Designing a minibinder against PhnH

The binder covered a mixed surface on PhnH, a phosphonate C-P lyase system protein from Breoghania: helices bearing hydrophobic side chains, bordered by loops rich in proline, glycine and charged residues.

Target sequence: MTASAQSFTGGFSAPVFDSQATFRAVLDALARPGMIVPLAARTHPPKPLPPLAADILCALADQDTPVLFSAAPGGSTVVADWLRFQTGAPVTNDAGAASFAVAADLKHLPALSQFPQGTPEYPDRSTTIIVPLSSLTGGDPVTLSGPGIKGTRTFAPKGLSAGFWEQAAANHAQYPRGVDLIFVSAIAIAALPRSTTIGKGEA

Starting binder, 78 residues: SSKILSPFIVGEYENQLTIYPPYEDDNGKYYALKVIKKDGKYYLDILVKSSPLTKEKIDDIKDEIKKKVGLEELELIR

The predicted pose of the binder on its target:
């Protein structure tokens, strides 16, 4: 008895509709940085690839967009094979080659500055980094401002260090170049594009 | 050929309208785009895209946005 539990299962059931729905949620999150956008996962990837990270990659990645998957030492050939089959994307260990990155283990994610930052002529040729977190609320707050934010917005995801926020602020300082960040939980997404100003969360 | 999908997502920044045209090209590739007004001029910012963009593709995107939104000029943010 063969079960189809290999790398070619667990992708989108209705790829056109599922991809469009996922893109709309990502665009909503990018348009309103720090806003929590509810999203139910439509893929069933192998662990430790989080479902909403897999949804985003299935919607956006392809043979022209290498993906870096940052996990604990030893990697995950199962995840790499799954991503290659479902998206057609190359899987790379070279941060400088990545169009997308998934910080499945944030401790092993290269510094944001090691990813493509874009160029003066093509500032959009930068990496989109997907950061899975246990929760997008209830952490230490930062204050966001800029396009898509009326006044300021408090954003308090769990699991991000002061060092991470220092990197994110330095990333914004080079706008319109820099990387874009998409945070995912089990049930929602939020975004921090490179255009968003990050201030200290508490007065 | 390529399509600016409806509806637009509209945001506010410094009492000015910011427009986020959802864009899908003929190959099914998605582009998260933003149009901002700054000092009386309009600029295109490309946030997230499914595929690398050439100058020709960027010019095509700019032309389609200009037609759909009714803009005379639109420059890539730099």
């Amino acid at each position: 008895m063969t079960a189809s539990a290999q790398s070619f299962t667990g992708g989108f059931s209705a790829p056109v509709f599922d991809s469009q729905a996922t893109f709309r949620a990502v665009l909503d999150a990018l348009a309103r940085p720090g806003m929590i956008v509810p999203l139910a996962a439509r893929t069933h990837p192998p662990k430790p690839l989080p479902p909403l990270a897999a949804d985003i990659l299935c919607a956006l990645a392809d043979q022209d967009t290498p993906v870096l998957f940052s996990a604990a030492p030893g990697g995950s050939t199962v995840v790499a094979d799954w991503l290659r089959f479902q998206t057609g994307a190359p899987v790379t260990n070279d941060a400088g080659a990545a169009s997308f990155a998934v910080a499945a283990d944030l401790k092993h994610l290269p510094a944001l500055s090691q990813f493509p930052q874009g160029t003066p002529e093509y500032p959009d040729r930068s990496t989109t980094i997907i950061v899975p977190l246990s929760s997008l609320t209830g952490g230490d707050p930062v204050t966001l401002s800029g396009p898509g934010i009326k006044g300021t917005r408090t954003f308090a995801p769990k699991g991000l260090s002061a060092g991470f926020w220092e990197q994110a602020a330095a990333n914004h300082a080079q706008y319109p170049r820099g990387v874009d960040l998409i945070f995912v939980s089990a049930i929602a997404i939020a975004a921090l594009p490179r255009s968003t100003t990050i201030g200290k969360g508490e007065a | 050929s390529s399509k600016i999908l409806s509806p637009f997502i509209v945001g506010e920044y410094e009492n000015q309208l910011t427009i986020y045209p959802p864009y899908e090209d003929d190959n099914g590739k998605y582009y998260a785009l933003k149009v901002i007004k700054k000092d009386g001029k309009y600029y295109l910012d490309i946030l997230v895209k499914s595929s690398p963009l050439t100058k020709e593709k960027i010019d095509d995107i700019k032309d389609e946005i200009k037609k759909k939104v009714g803009l005379e000029e639109l420059e890539l943010i730099r």

Every effect described here came from a computed assessment of a predicted structure, so neither structures nor outcomes were measured. Residues belong to the binder unless marked as the target's.

At the start, the binder's strands lay against target Phe23, Leu27 and Leu30, and its fifth strand made polar contacts with target Asp124, Tyr175 and Arg194. Each round made substitutions in the best design so far, called the reference, and was compared with it.

1. D45M/L47Y greatly worsened predicted affinity. On the fifth strand, Asp45 had formed a salt bridge with target Arg194 and a hydrogen bond with target Tyr175, while Leu47 rested on target Leu30. The variant could not be placed reliably. Methionine cannot form that bridge, and tyrosine may have crowded the leucine's site.

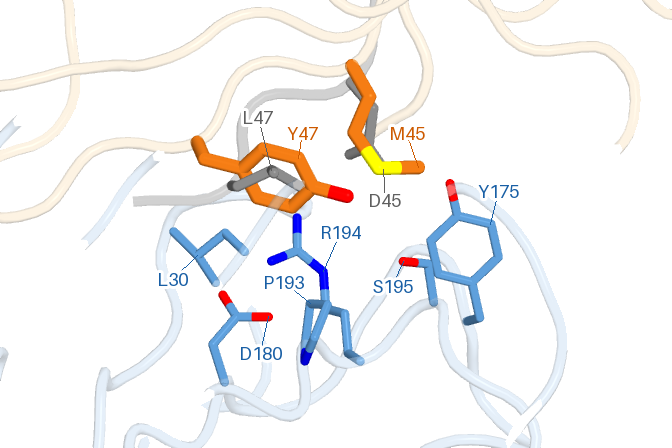
D45M/L47Y laid onto the earlier pose near target Leu30, Tyr175 and Arg194, with old side chains gray, new ones orange and target residues blue. Each close-up shows one of several predicted models, with close polar atoms joined by dashes; the text follows the consensus of the predictions, so the two can differ.

2. Y13E/S50Y sent predicted binding downward. First-strand Tyr13 had lain against target Gly146 and Pro147, and loop residue Ser50 had hydrogen-bonded to the backbone of target Leu60. No dependable pose emerged. Losing a ring against proline or enlarging the small serine could each have been costly.

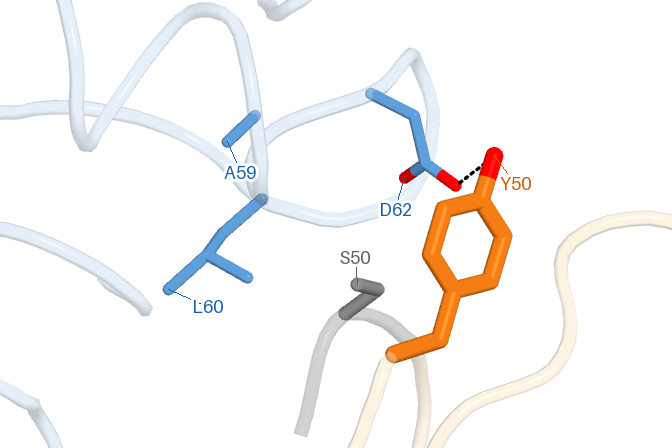
S50Y near target Ala59, Leu60 and Asp62.

3. I9V/E12R was strongly unfavorable for predicted binding. On the first strand, Ile9 had contacted target Leu27 and Asp28, while Glu12 grazed target Lys150. Arginine might have repelled that lysine, but the variant's placement was too uncertain to tell.

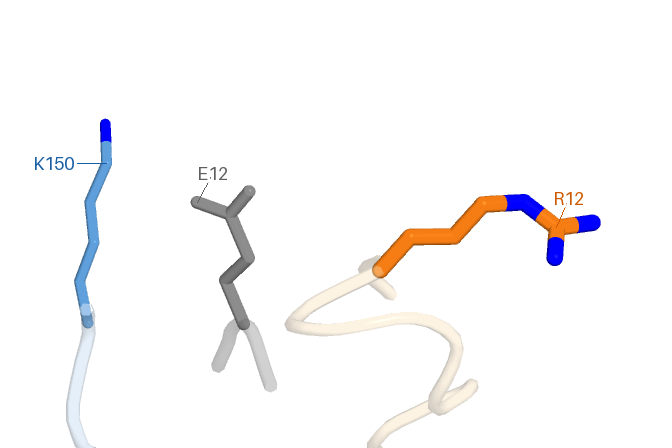
E12R laid onto the earlier pose near target Lys150.

4. The predicted effect of P7V/A32M was roughly neutral. Fourth-strand Ala32 had scarcely reached the target, whereas methionine met target Phe23, Val26, Leu27 and Leu60. However, loop residue 7 lost its backbone hydrogen bond to target Arg24, and Ile9 and Tyr20 lost packing. Gains and losses may have cancelled, and the starting design remained the reference.

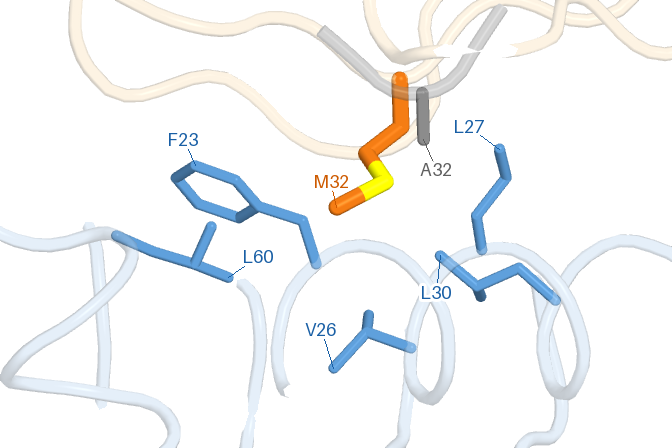
A32M among target Phe23, Val26, Leu27, Leu30 and Leu60.

5. With Y30F/L76Y introduced, predicted affinity rose. On the fourth strand, Phe30 still met target Gln20 and Phe23, though it lacked tyrosine's hydrogen bond to the target backbone. Loop residue Leu76 had made only glancing contact, but Tyr76 lay along target Tyr122, Pro123 and Asp124 and hydrogen-bonded to the aspartate. A ring with a polar tip plausibly suited that loop, although neither substitution was tested alone. This variant became the reference.

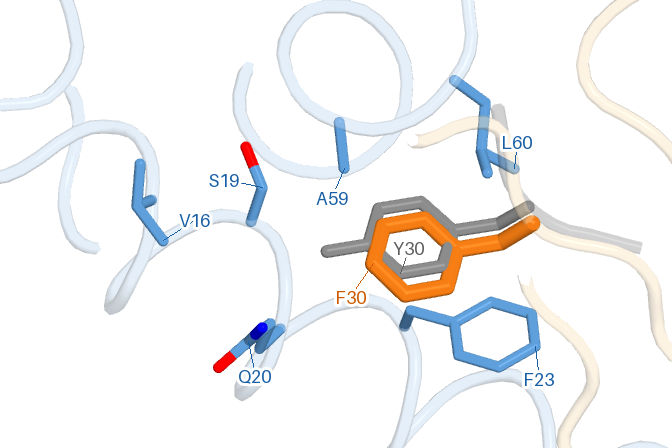
Y30F near target Ser19, Gln20, Phe23 and Leu60.

6. Against the new reference, E12K/T18Y was predicted to bind far more weakly. Glu12 had leaned on target Lys150, and second-strand Thr18 had brushed target Pro147. Charge repulsion or added bulk might explain the result, but there was no trustworthy pose to check.

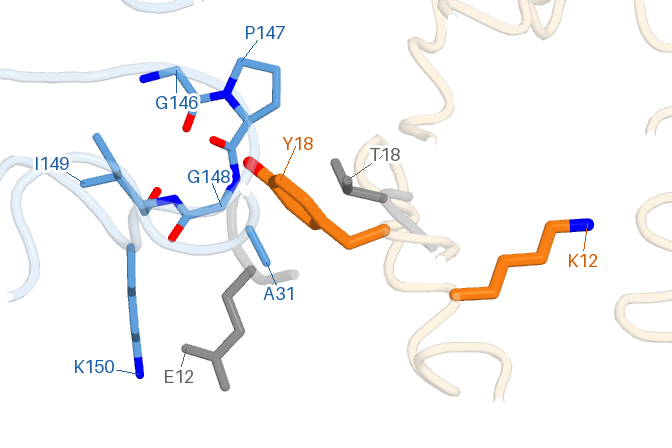
E12K/T18Y laid onto the earlier pose near target Pro147 and Lys150.

7. Y20H/S51A sharply worsened predicted affinity and left the binder's position uncertain. Second-strand Tyr20 had covered target Ala31, while loop residue Ser51 only skirted target Asp62, Asp64 and Thr65. Histidine may have fitted the tyrosine's site poorly, or the serine hydroxyl may have mattered.

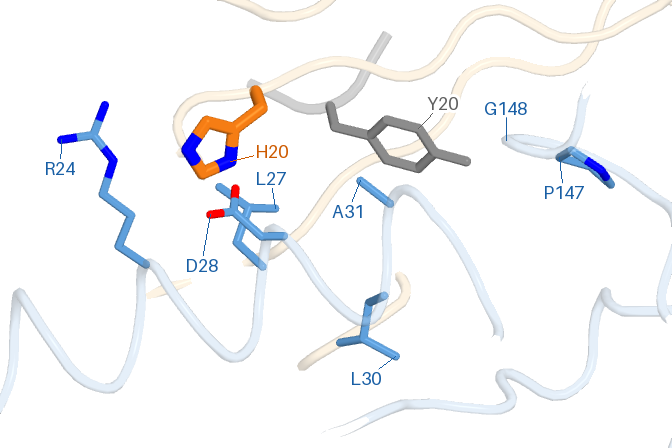
Y20H laid onto the earlier pose near target Leu27, Ala31 and Pro147.

8. Y20W/K49N drove predicted binding steeply downward, with no reliable pose. Tryptophan put a larger ring where Tyr20 had met target Ala31. Asparagine was perhaps too short to keep fifth-strand Lys49's hydrogen bond to the backbone of target Asp124.

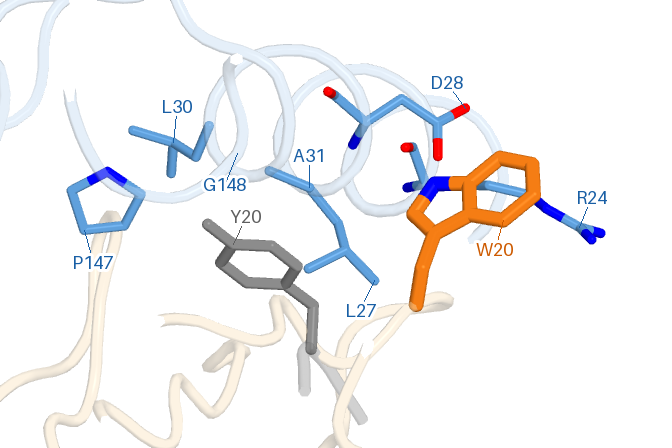
Y20W laid onto the earlier pose near target Leu27, Ala31 and Pro147.

9. F30A/I77Y was highly unfavorable for modelled binding. Alanine removed the ring that had met target Gln20 and Phe23, and tyrosine enlarged a loop residue resting on target Pro176. Either could explain why the complex was no longer predicted with confidence.

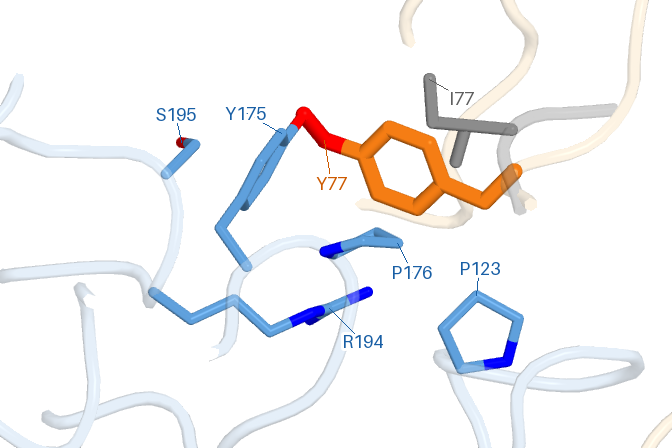
I77Y near target Tyr175, Pro176 and Arg194.

10. The predicted effect of D45A/L47F was strongly negative, and no clear binding arrangement emerged. As in round 1, the charge facing target Arg194 vanished while the residue facing target Leu30 grew, so the two explanations stayed entangled.

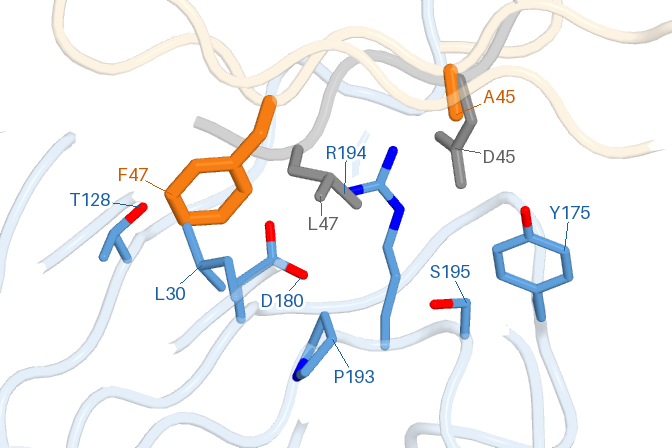
D45A/L47F laid onto the earlier pose near target Leu30, Tyr175 and Arg194.

11. With I9T/Q16N introduced, predicted affinity rose. Ile9 and second-strand Gln16 had been marginal contacts in the reference; Thr9 only grazed target Arg24, and Asn16 had no consistent partner. The binder shifted, bringing Phe8 onto target Arg24 and Tyr13 onto target Ala31 and Arg32, while hydrogen bonds to target Tyr175 and Arg194 were lost. These contacts did not clearly explain the gain. The variant became the reference.

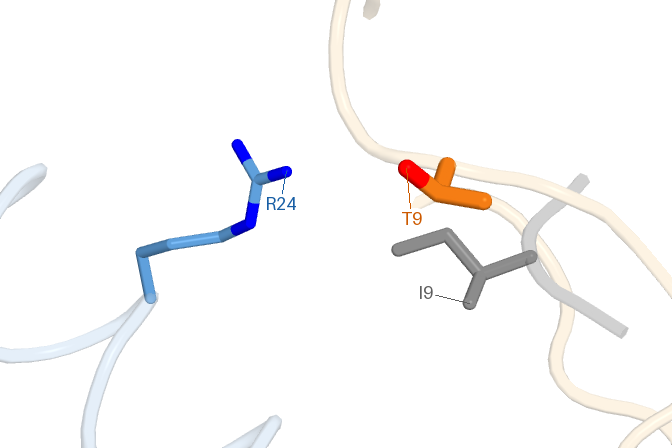
I9T near target Arg24, with the old binder laid onto the new pose.

12. Compared with that reference, N15D/P21Y was predicted to bind much more weakly. Loop residue Asn15 had hydrogen-bonded to the backbone of target Gly146. Aspartate, which lacks the amide donor, made no lasting contact, and neither residue at loop position 21 did. The binder shifted and lost Glu14's backbone bond to target Gly148. Removing proline may also have loosened its loop.

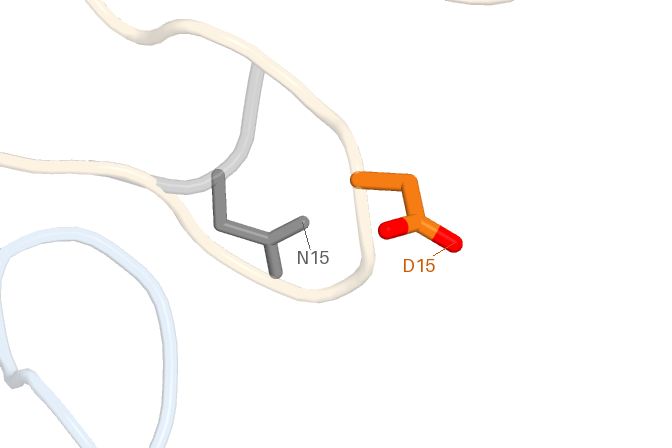
N15D, with the old binder laid onto the new pose and no target residue close enough to draw.

13. P22G/K34Q moved predicted binding upward. Third-strand Pro22 had pressed on target Phe23, which glycine hardly reached. Fourth-strand Lys34 had grazed target Ser195, whereas neutral Gln34 settled against target Pro147. The pose shifted: Phe8 and Tyr13 lost their round 11 contacts, Leu5 met target Phe23, and Pro7's backbone and Thr9 hydrogen-bonded to target Arg24 and Asp28, respectively. This reseating may have supplied the gain, and both substitutions entered the reference.

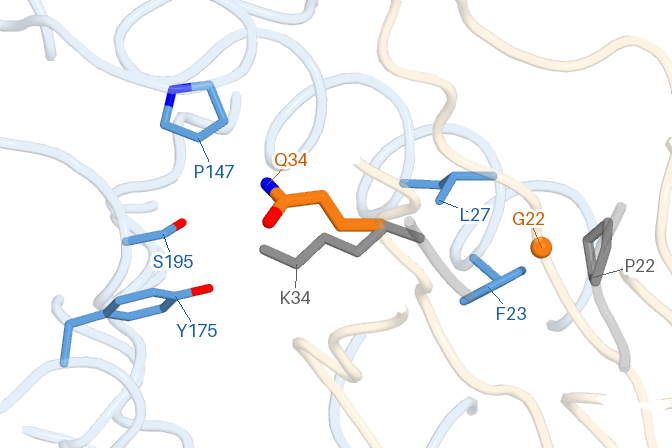
P22G/K34Q near target Phe23, Leu27, Pro147 and Ser195.

14. Y13L/P52K was unfavorable for predicted binding. Leucine gave up Tyr13's packing on target Gly146 and Pro147, merely brushing target Gly148 and Ile149. Loop residue Pro52 had lightly touched target Asp64, while Lys52 lay against the similarly charged target Arg125. Lost packing and repulsion were both plausible causes.

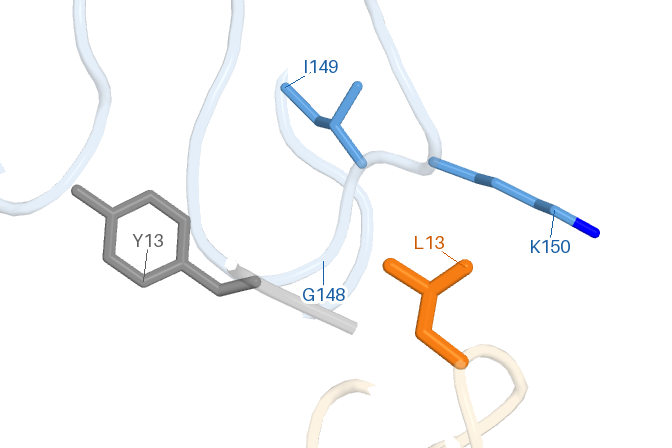
Y13L near target Gly148, Ile149 and Lys150, with the old binder laid onto the new pose.

15. The effect of S6T/Y76R on computed binding was negative. Loop position 6 stayed in faint contact with target Arg24. Arg76 formed a salt bridge with target Asp124 but lost tyrosine's broad packing, and Lys49 lost its bridge to target Asp180. The new charge pair apparently did not repay those losses.

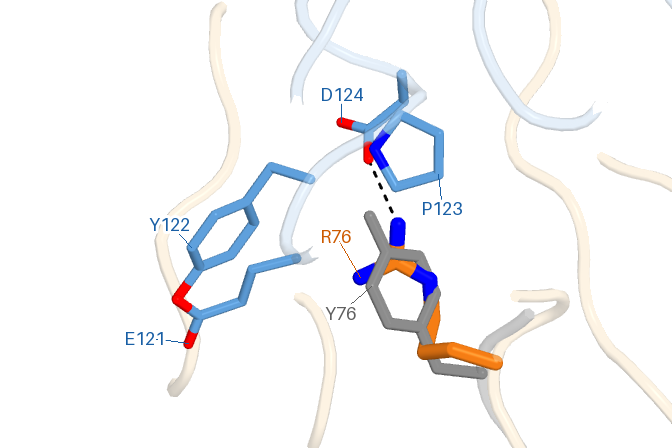
Y76R near target Tyr122, Pro123 and Asp124.

16. With P21K/F30Y introduced, predicted affinity fell sharply. Local contacts did not explain it: Tyr30 met the same target residues as Phe30, and position 21 still grazed target Leu27. Elsewhere, Pro7, Thr9 and Val10 lost hydrogen bonds to the target. Together with round 12, this suggested that Pro21 might help shape the binder.

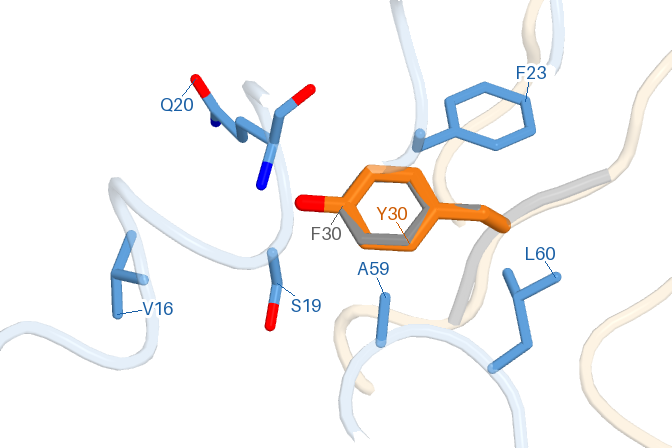
F30Y near target Ser19, Gln20, Phe23 and Leu60.

17. D45Y/T54D greatly worsened expected affinity, and the variant could not be positioned with confidence. Loop residue Thr54 had only skimmed target Tyr122 and Arg125. Losing Asp45's salt bridge to target Arg194 seemed the likelier cause, as every variant lacking that aspartate had fared badly.

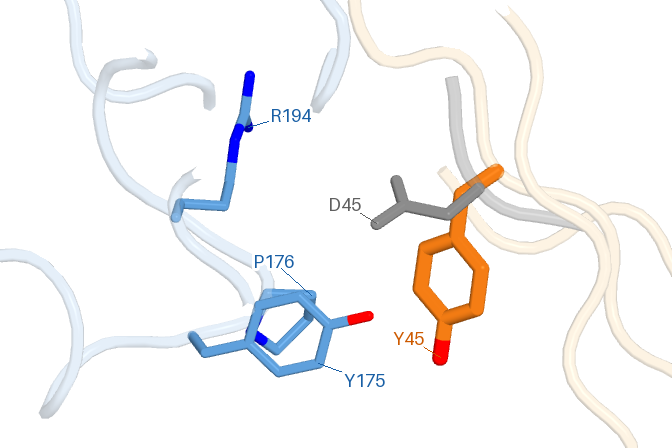
D45Y near target Tyr175, Pro176 and Arg194.

18. E12D/K29F sent predicted binding far downward, leaving no dependable pose. Phenylalanine could not keep fourth-strand Lys29's salt bridge to target Asp62. Asp12 preserved the charge of Glu12, which had lightly touched target Lys150, so charge reversal could not account for all the poor results involving position 12.

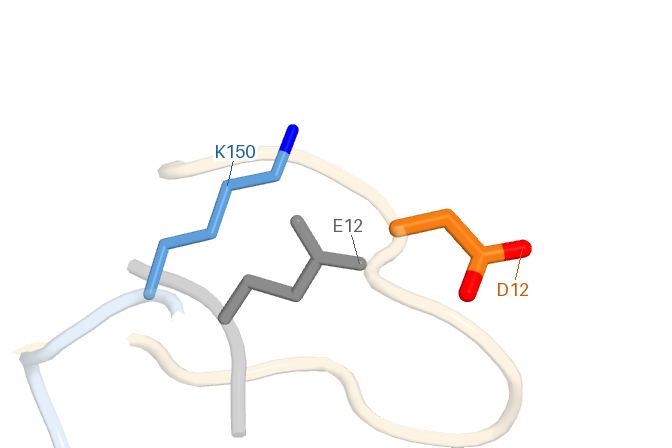
E12D laid onto the earlier pose near target Lys150.

The best design was the round 13 variant, carrying I9T/Q16N/P22G/Y30F/K34Q/L76Y. It was predicted to bind far better than the start, and its interface was modelled with confidence.

Final sequence: SSKILSPFTVGEYENNLTIYPGYEDDNGKFYALQVIKKDGKYYLDILVKSSPLTKEKIDDIKDEIKKKVGLEELEYIR

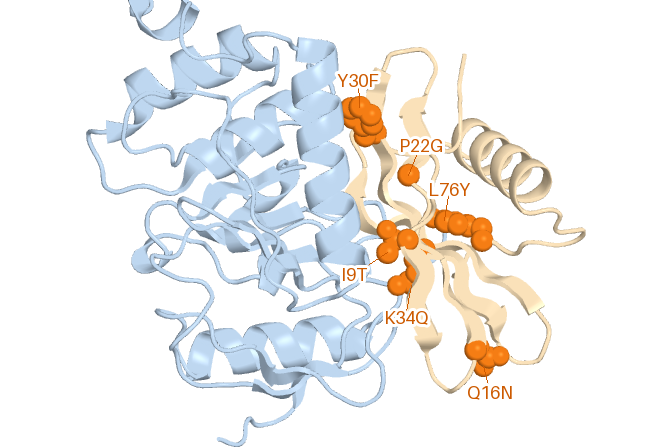
The final complex, with the target pale blue, the binder pale orange and side chains that differ from the start as orange spheres.

Overall, the predictions favored a fifth strand combining charge with hydrophobic packing: Asp45 facing target Arg194 and Tyr175, aliphatic Leu47 and Val48 on target Leu30, and a long, positive Lys49 reaching target Asp124 and Asp180. Lys29 supplied another charge pair, with target Asp62. Aromatic rings were favored at Phe30 against target Phe23, Tyr13 against target Pro147, Tyr20 over target Ala31, and Tyr76 along target Tyr122 to Asp124. Neutral polar Thr9, Gln34 and Ser50 added further contacts.

The predictions disfavored variants that removed those charges or rings, swapped Tyr20 for another aromatic, enlarged Leu47 or Ser50, replaced Glu12 or Pro21, or put lysine beside target Arg125. Because substitutions always came in pairs, each preference at a single position remained an inference.